# Substitutions in a nanobody designed against an OsmC-like protein

## Starting design

The starting design is a nanobody (VHH) modelled against an OsmC-like protein from Lactobacillaceae.

Target: MAVDGSLYHTEVVNEHGLVGESFVRGNEGLALGVSSSLINSPGTNPEQFIGFALSTCFNATIGLVERGHNLKPDTVIHTAVDNLKDTTGYKFVVRCQILFHELDNEQAQQMVDEALDTCPVAKLLKANENVTFEVVDKFSF

Starting nanobody: QVQLVESGGGLVQVGGSLRLSCVVSGSSFRYKPIGWYRQAPGKRREMVADIDFQGKTDYAGSVKGRFTISRDNAKKTSYLQMNNVKPEDTGVYYCRLVGFRPYWGQGTQVTVSS

Structure prediction before any mutation:
């Protein structure tokens, strides 16, 4: 059941962890085979789900910010997600690089700063010291 | 609260050397790129040197071969070693930490005299 005021509701189900599939419930559902990132097996993983979510949502949000400044959206995002040992279990490090083809560094940073205030995925990651966003003139990954 | 404190600026003669330090507090440091920028009077702030978490460096062409950036993760500190300084190196030097947003220090003045 959606929360009050919801504009869009979706339910993702996983029954067996890193074995089998994770799927979207309903007629337009998506099912994806999953496996542990720590074994050599086909399938996606939580690291890739984070990368997909952040890259997609943040680039879309930057596009909206650019349009609000009468700029043509023209950005590329690369997101790296690394799985590391922690004092208990594991942790992720998420590094987001954003390349603007036409903006100088100052304009680019302004677009990113505004997008960080409005992107719903970035808001979920806010105040996490393992997440970085960097305007780049070339990707290092 | 995140603070970046630069130190080591001052007066240096042409051809001399100076070492700048930037100490970061209130933030993790290990996985965050850090860099040095400078601003001369009447000019825009420009990148001088960057170092990423793996130690990969990048330099402005005007300082390549003369300046060396380094980092010490245990001390949460970046260093900028400035050798063979020139009058055009005069300006305010700022460190920048790349986090969720960029963080800037207050700057340290470097003045190169003949």
């Amino acid at each position: 059941m959606a929360v009050d005021g919801s504009l869009y509701h979706t339910e993702v189900v996983n029954e067996h962890g890193l074995v089998g599939e994770s799927f979207v419930r309903g007629n337009e559902g998506l099912a994806l085979g999953v496996s542990s990132s720590l074994i050599n097996s086909p399938g996606t993983n939580p690291e890739q789900f984070i990368g997909f979510a952040l890259s997609t949502c943040f680039n879309a949000t930057i596009g909206l910010v650019e349009r609000g400044h009468n700029l043509k959206p023209d950005t590329v995002i690369h997101t790296a997600v690394d799985n590391l040992k922690d004092t208990t279990g594991y942790k992720f490090v998420v590094r987001c690089q954003i390349l603007f083809h036409e903006l100088d560094n100052e304009q680019a940073q302004q677009m990113v700063d505004e997008a960080l205030d409005t992107c719903p995925v970035a808001k979920l990651l806010k105040a996490n010291e393992n997440v970085t966003f960097e305007v780049v003139d070339k990707f290092s990954f | 609260q995140v603070q970046l404190v630069e130190s080591g600026g001052g007066l240096v003669q042409v051809g001399g050397s100076l070492r700048l330090s930037c100490v970061v507090s209130g933030s993790s440091f290990r996985y965050k790129p850090i860099g040095w920028y400078r601003q001369a009077p009447g000019k825009r702030r420009e990148m001088v040197a960057d170092i990423d978490f793996q130690g990969k460096t990048d330099y402005a062409g005007s300082v390549k071969g003369r300046f060396t950036i380094s980092r010490d993760n245990a001390k949460k500190t970046s260093y900028l070693q400035m050798n063979n300084v020139k009058p055009e190196d005069t300006g305010v030097y700022y460190c920048r930490l790349v986090g969720f947003r960029p963080y800037w220090g207050q700057g340290t003045q470097v003045t190169v005299s003949s």

Numbering is sequential along each chain. The nanobody's CDR3 lies along the target strand V131–E134, with F100 among largely hydrophobic residues and R101 and P102 against a helix. CDR1 meets the target's loop residue E129 and strand residues L84 and V93. F53 in CDR2 rests on target R95, and framework R44 pairs with target E106.

All structures and binding changes come from a computational model that scores predicted interfaces, not from measurement. Each mutant is compared with its parent, the best design up to that point.

## Y31P and G99Y

This double mutant is predicted to bind more weakly and is set aside. In the parent, Y31 (CDR1) lies against target L84 and V93, and G99 (CDR3) forms a backbone hydrogen bond with target F133. The mutant cannot be placed reliably, so neither substitution can be singled out.

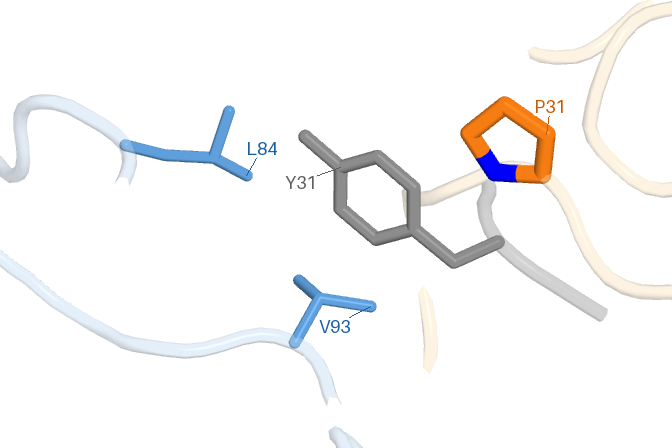
Y31P laid onto the parent's pose near target L84 and V93, with the old side chain gray, the new one orange and target residues blue. Here and below, any dashes link polar atoms that lie close in one sampled model; only those that persist from model to model count as bonds in the text.

## R96S and V98H

Together, these CDR3 substitutions are expected to reduce affinity, and the parent stays. R96 has no persistent target contact, while V98 leans on target E134. With no dependable pose for the mutant, the contacts leave the loss unexplained.

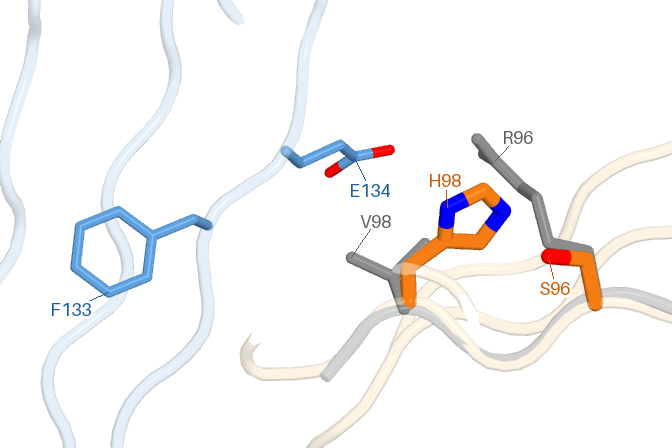
R96S and V98H laid onto the parent's pose near target F133 and E134.

## S28N

S28N in CDR1 is expected to enhance affinity greatly and is carried forward. Asparagine gives up serine's hydrogen bond to the backbone of target E129, keeps the other contacts there and adds a hydrogen bond to target N130. Nearby, binder S27 gains a hydrogen bond and K32 a salt bridge, both with E129. The amide probably helps seat CDR1 on this polar loop.

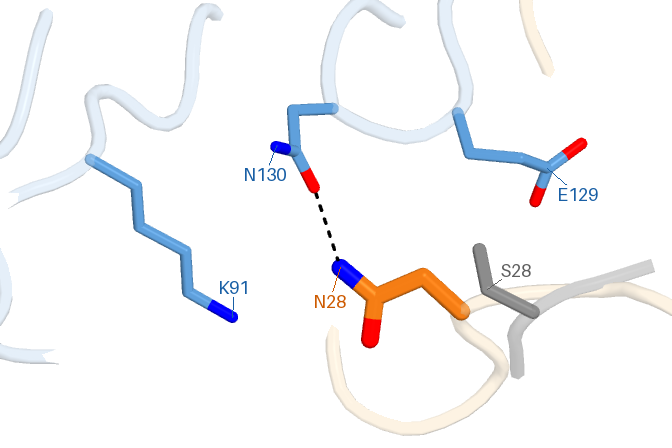
S28N with target K91, E129 and N130.

## P102T

P102T in CDR3 is predicted to be beneficial, and this mutant becomes the parent. Proline only rests against the target's helical Q109, whereas threonine hydrogen-bonds to it. That polar pairing seems to outweigh the loss of binder K32's packing on target T132 and of a hydrogen bond that R96 makes to Q109 in the S28N parent.

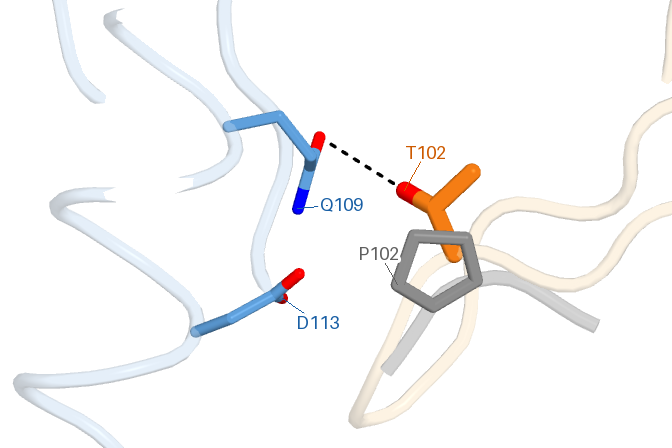
P102T with target Q109 and D113.

## F100L

F100L in CDR3 is predicted to be strongly deleterious and is dropped. F100 nestles among target L116, A122, L125, K126, V131 and F133, and its backbone hydrogen-bonds to that of V131. The mutant's placement is uncertain, but leucine presumably lacks the size and flat face needed to fill this pocket.

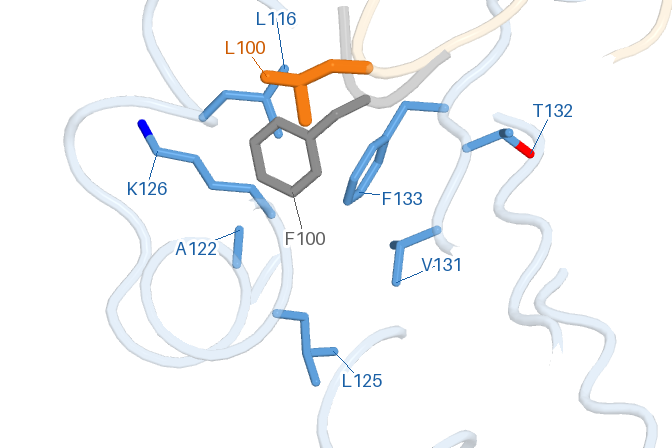
F100L with target L116, A122, L125, K126 and V131–F133.

## G99L

The G99L mutant is far inferior by the score, so the parent stands. The backbone bond to target F133 survives, and new contacts appear, including a salt bridge from binder R96 to target E134. However, S27 and N28 lose hydrogen bonds to target E129 and N130. Bulk here may shift the nanobody and loosen CDR1.

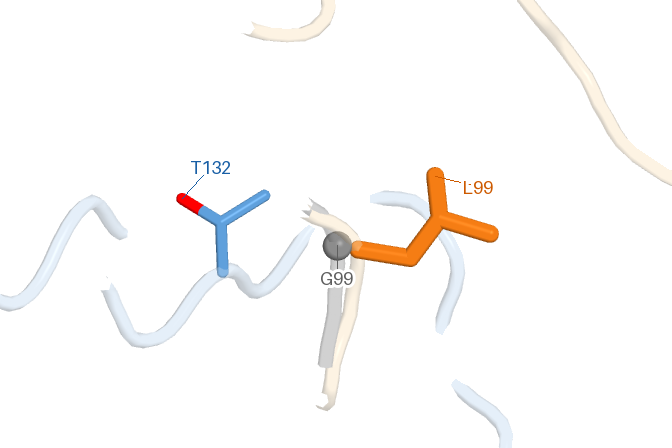
G99L with target T132.

## F100K

F100K is expected to reduce affinity sharply and is not kept. No reliable pose emerges to replace the ring's contacts. A flexible, charged side chain is probably a poor match for the pocket's nonpolar lining, especially beside the target's own K126.

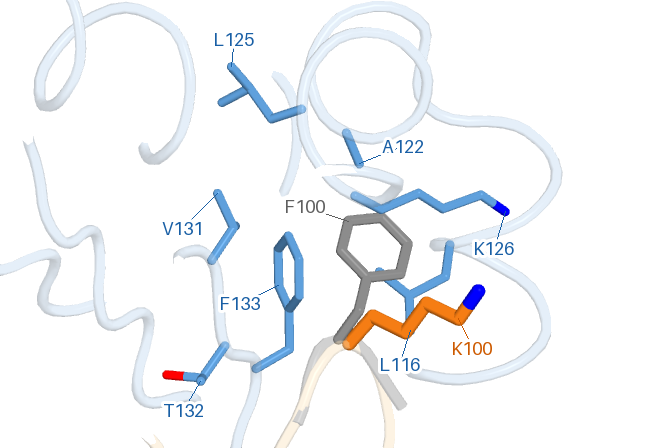
F100K with target L116, A122, L125, K126 and V131–F133.

## Y31S and G99T

This pair is predicted to bind much more weakly and is discarded. Serine loses tyrosine's packing on target L84 and V93, while threonine preserves the backbone bond to F133. As with G99L, binder R96 gains a salt bridge to E134 while S27 and N28 lose hydrogen bonds. The resemblance hints at crowding at position 99, although either substitution could contribute.

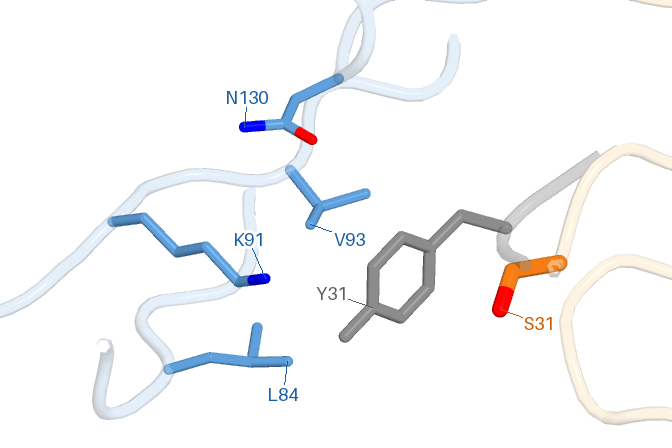
Y31S, from the Y31S/G99T mutant, with target L84, K91, V93 and N130.

## F100V

A large drop in affinity is predicted for F100V, leaving the parent in place. Valine still touches target L116, K126 and F133 but loses A122, L125 and V131, including the backbone bond. As with leucine, hydrophobicity alone appears insufficient.

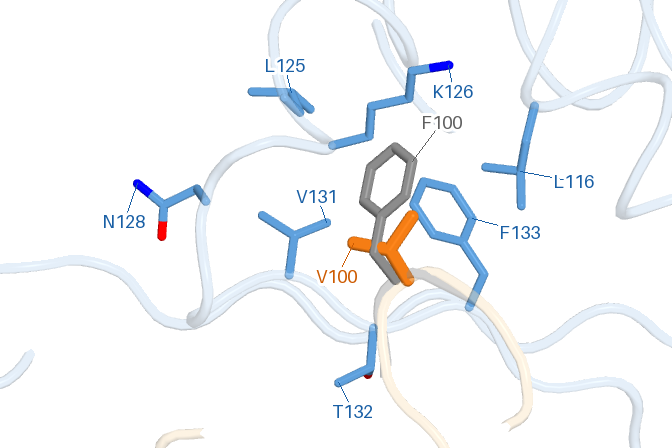
F100V with target L116, L125, K126, N128 and V131–F133.

## G26Y

G26Y in CDR1 is markedly inferior by the score and is rejected. Glycine only grazes target E129. Tyrosine presses against it, and binder K32 loses its salt bridge to that glutamate, suggesting that the added packing displaces a more valuable charge pair.

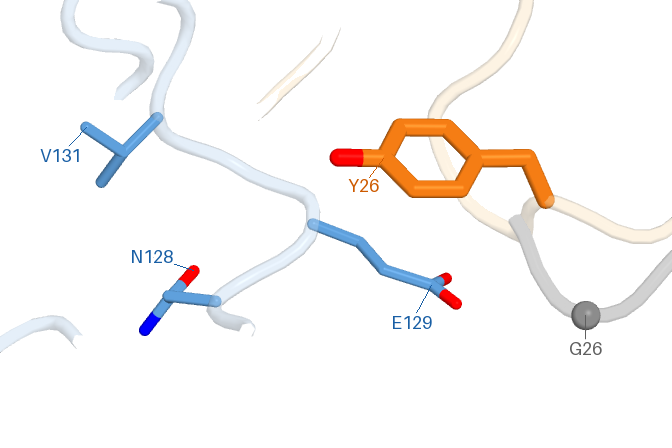
G26Y with target N128, E129 and V131, the parent laid onto the mutant's pose.

## G99A

G99A is predicted to be roughly neutral, and glycine is retained. The backbone bond to target F133 persists, although binder N28 loses its hydrogen bond to N130. A methyl group apparently fits beside the target strand, where larger side chains seem not to.

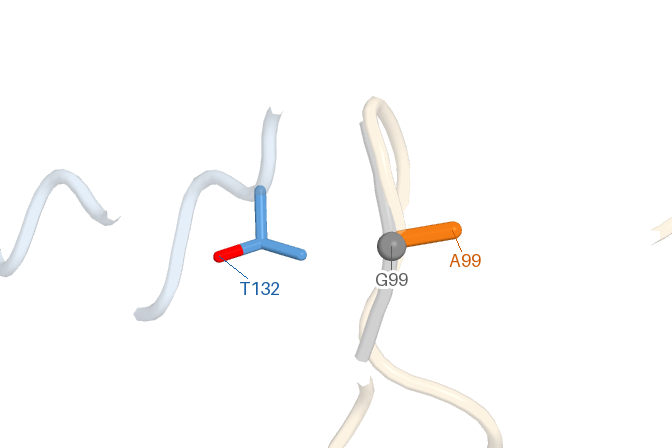
G99A with target T132.

## R30W and F100Y

The combination is expected to enhance affinity, and both substitutions are carried forward. Y100 keeps most of phenylalanine's contacts, trades packing on target A122 for a hydrogen bond to its backbone, and reaches A127. Position 30 in CDR1 has no lasting target contact as arginine or tryptophan. A hydroxyl added to a well-fitting ring is a plausible explanation, but neither substitution is tested alone.

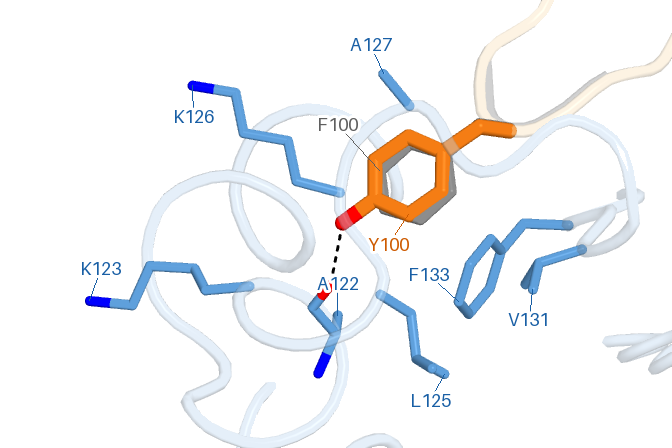
F100Y, from the R30W/F100Y mutant, with target A122, K123, L125–A127, V131 and F133.

## N28Q and P33L

These CDR1 substitutions are jointly predicted to be deleterious and are not adopted. The longer Q28 stays against target E129 but loses asparagine's hydrogen bonds to N130 and to the E129 backbone. Position 33 only brushes target E134 in either form. Binder Y100 also loses packing on L125, A127 and V131, despite a new R101 salt bridge to target D113. Glutamine may overshoot the loop, though P33L could equally reshape CDR1.

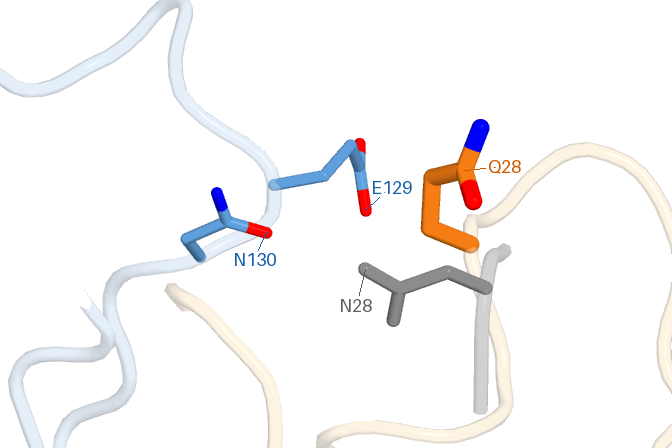
N28Q, from the N28Q/P33L mutant, with target E129 and N130.

## R101M

With R101M in CDR3, the nanobody is predicted to bind more weakly, so arginine remains. On the target helix, R101 forms a salt bridge with D117, hydrogen-bonds to the D113 backbone and lies along L116. Methionine sustains none of these, suggesting that the guanidinium group holds the side chain on this acidic surface.

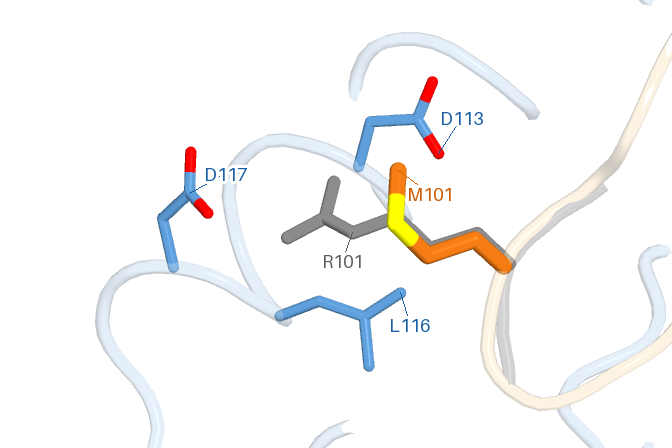
R101M with target D113, L116 and D117.

## K32L

K32L in CDR1 is expected to reduce affinity substantially and is not retained. In this parent, lysine forms a salt bridge with target E129, hydrogen-bonds to its backbone and rests on T132. Leucine merely skims both residues, and binder S27 and N28 also lose hydrogen bonds to E129. The positive charge likely anchors the surrounding polar network.

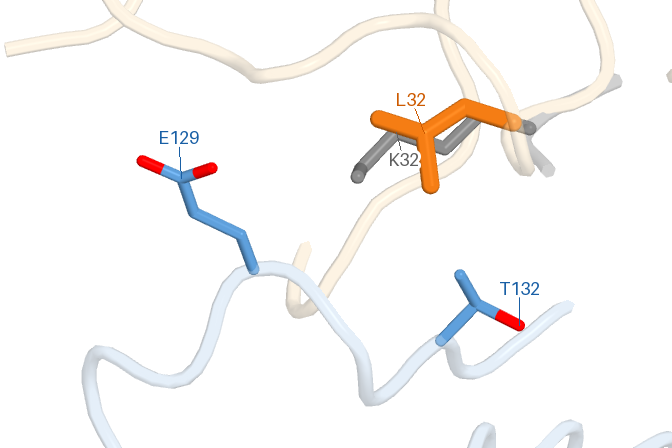
K32L with target E129 and T132.

## Resulting design

The best design carries S28N, R30W, F100Y and P102T. It is predicted to bind far more tightly than the starting nanobody, with moderate confidence in the modelled interface.

Final nanobody: QVQLVESGGGLVQVGGSLRLSCVVSGSNFWYKPIGWYRQAPGKRREMVADIDFQGKTDYAGSVKGRFTISRDNAKKTSYLQMNNVKPEDTGVYYCRLVGYRTYWGQGTQVTVSS

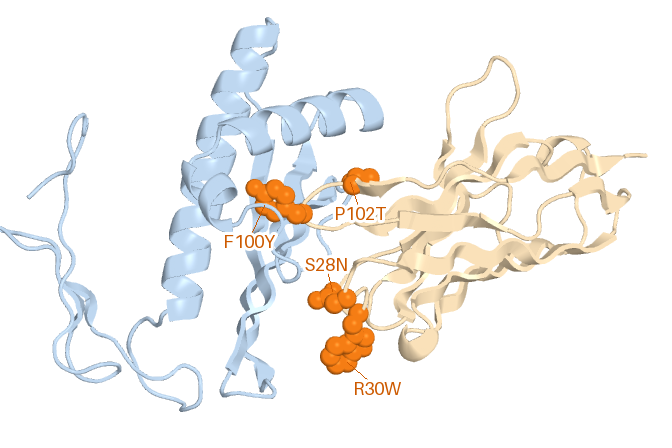
The final complex, with the target pale blue, the nanobody pale orange and side chains that differ from the start as orange spheres.

## What the predictions favor

The predictions favor an aromatic ring at binder position 100, filling the pocket around target L116, L125, V131 and F133. Tyrosine, tested only alongside R30W, also bonds to the A122 backbone. Leucine, valine and lysine all fare poorly. Position 99 should stay as small as glycine or alanine, probably so that CDR3 can lie close to the target strand.

Around this pocket, polar side chains are preferred. The target's E129–N130 loop suits asparagine at binder position 28 and lysine at 32, supported by S27, with no bulky ring at 26. The target helix suits arginine at 101, opposite D117, and threonine at 102, opposite Q109. Y31 covers target L84 and V93, although its contribution is never isolated.

The changes to avoid are removing the ring at 100, crowding positions 26 or 99, and replacing the positive charges at 32 or 101 with hydrophobic side chains.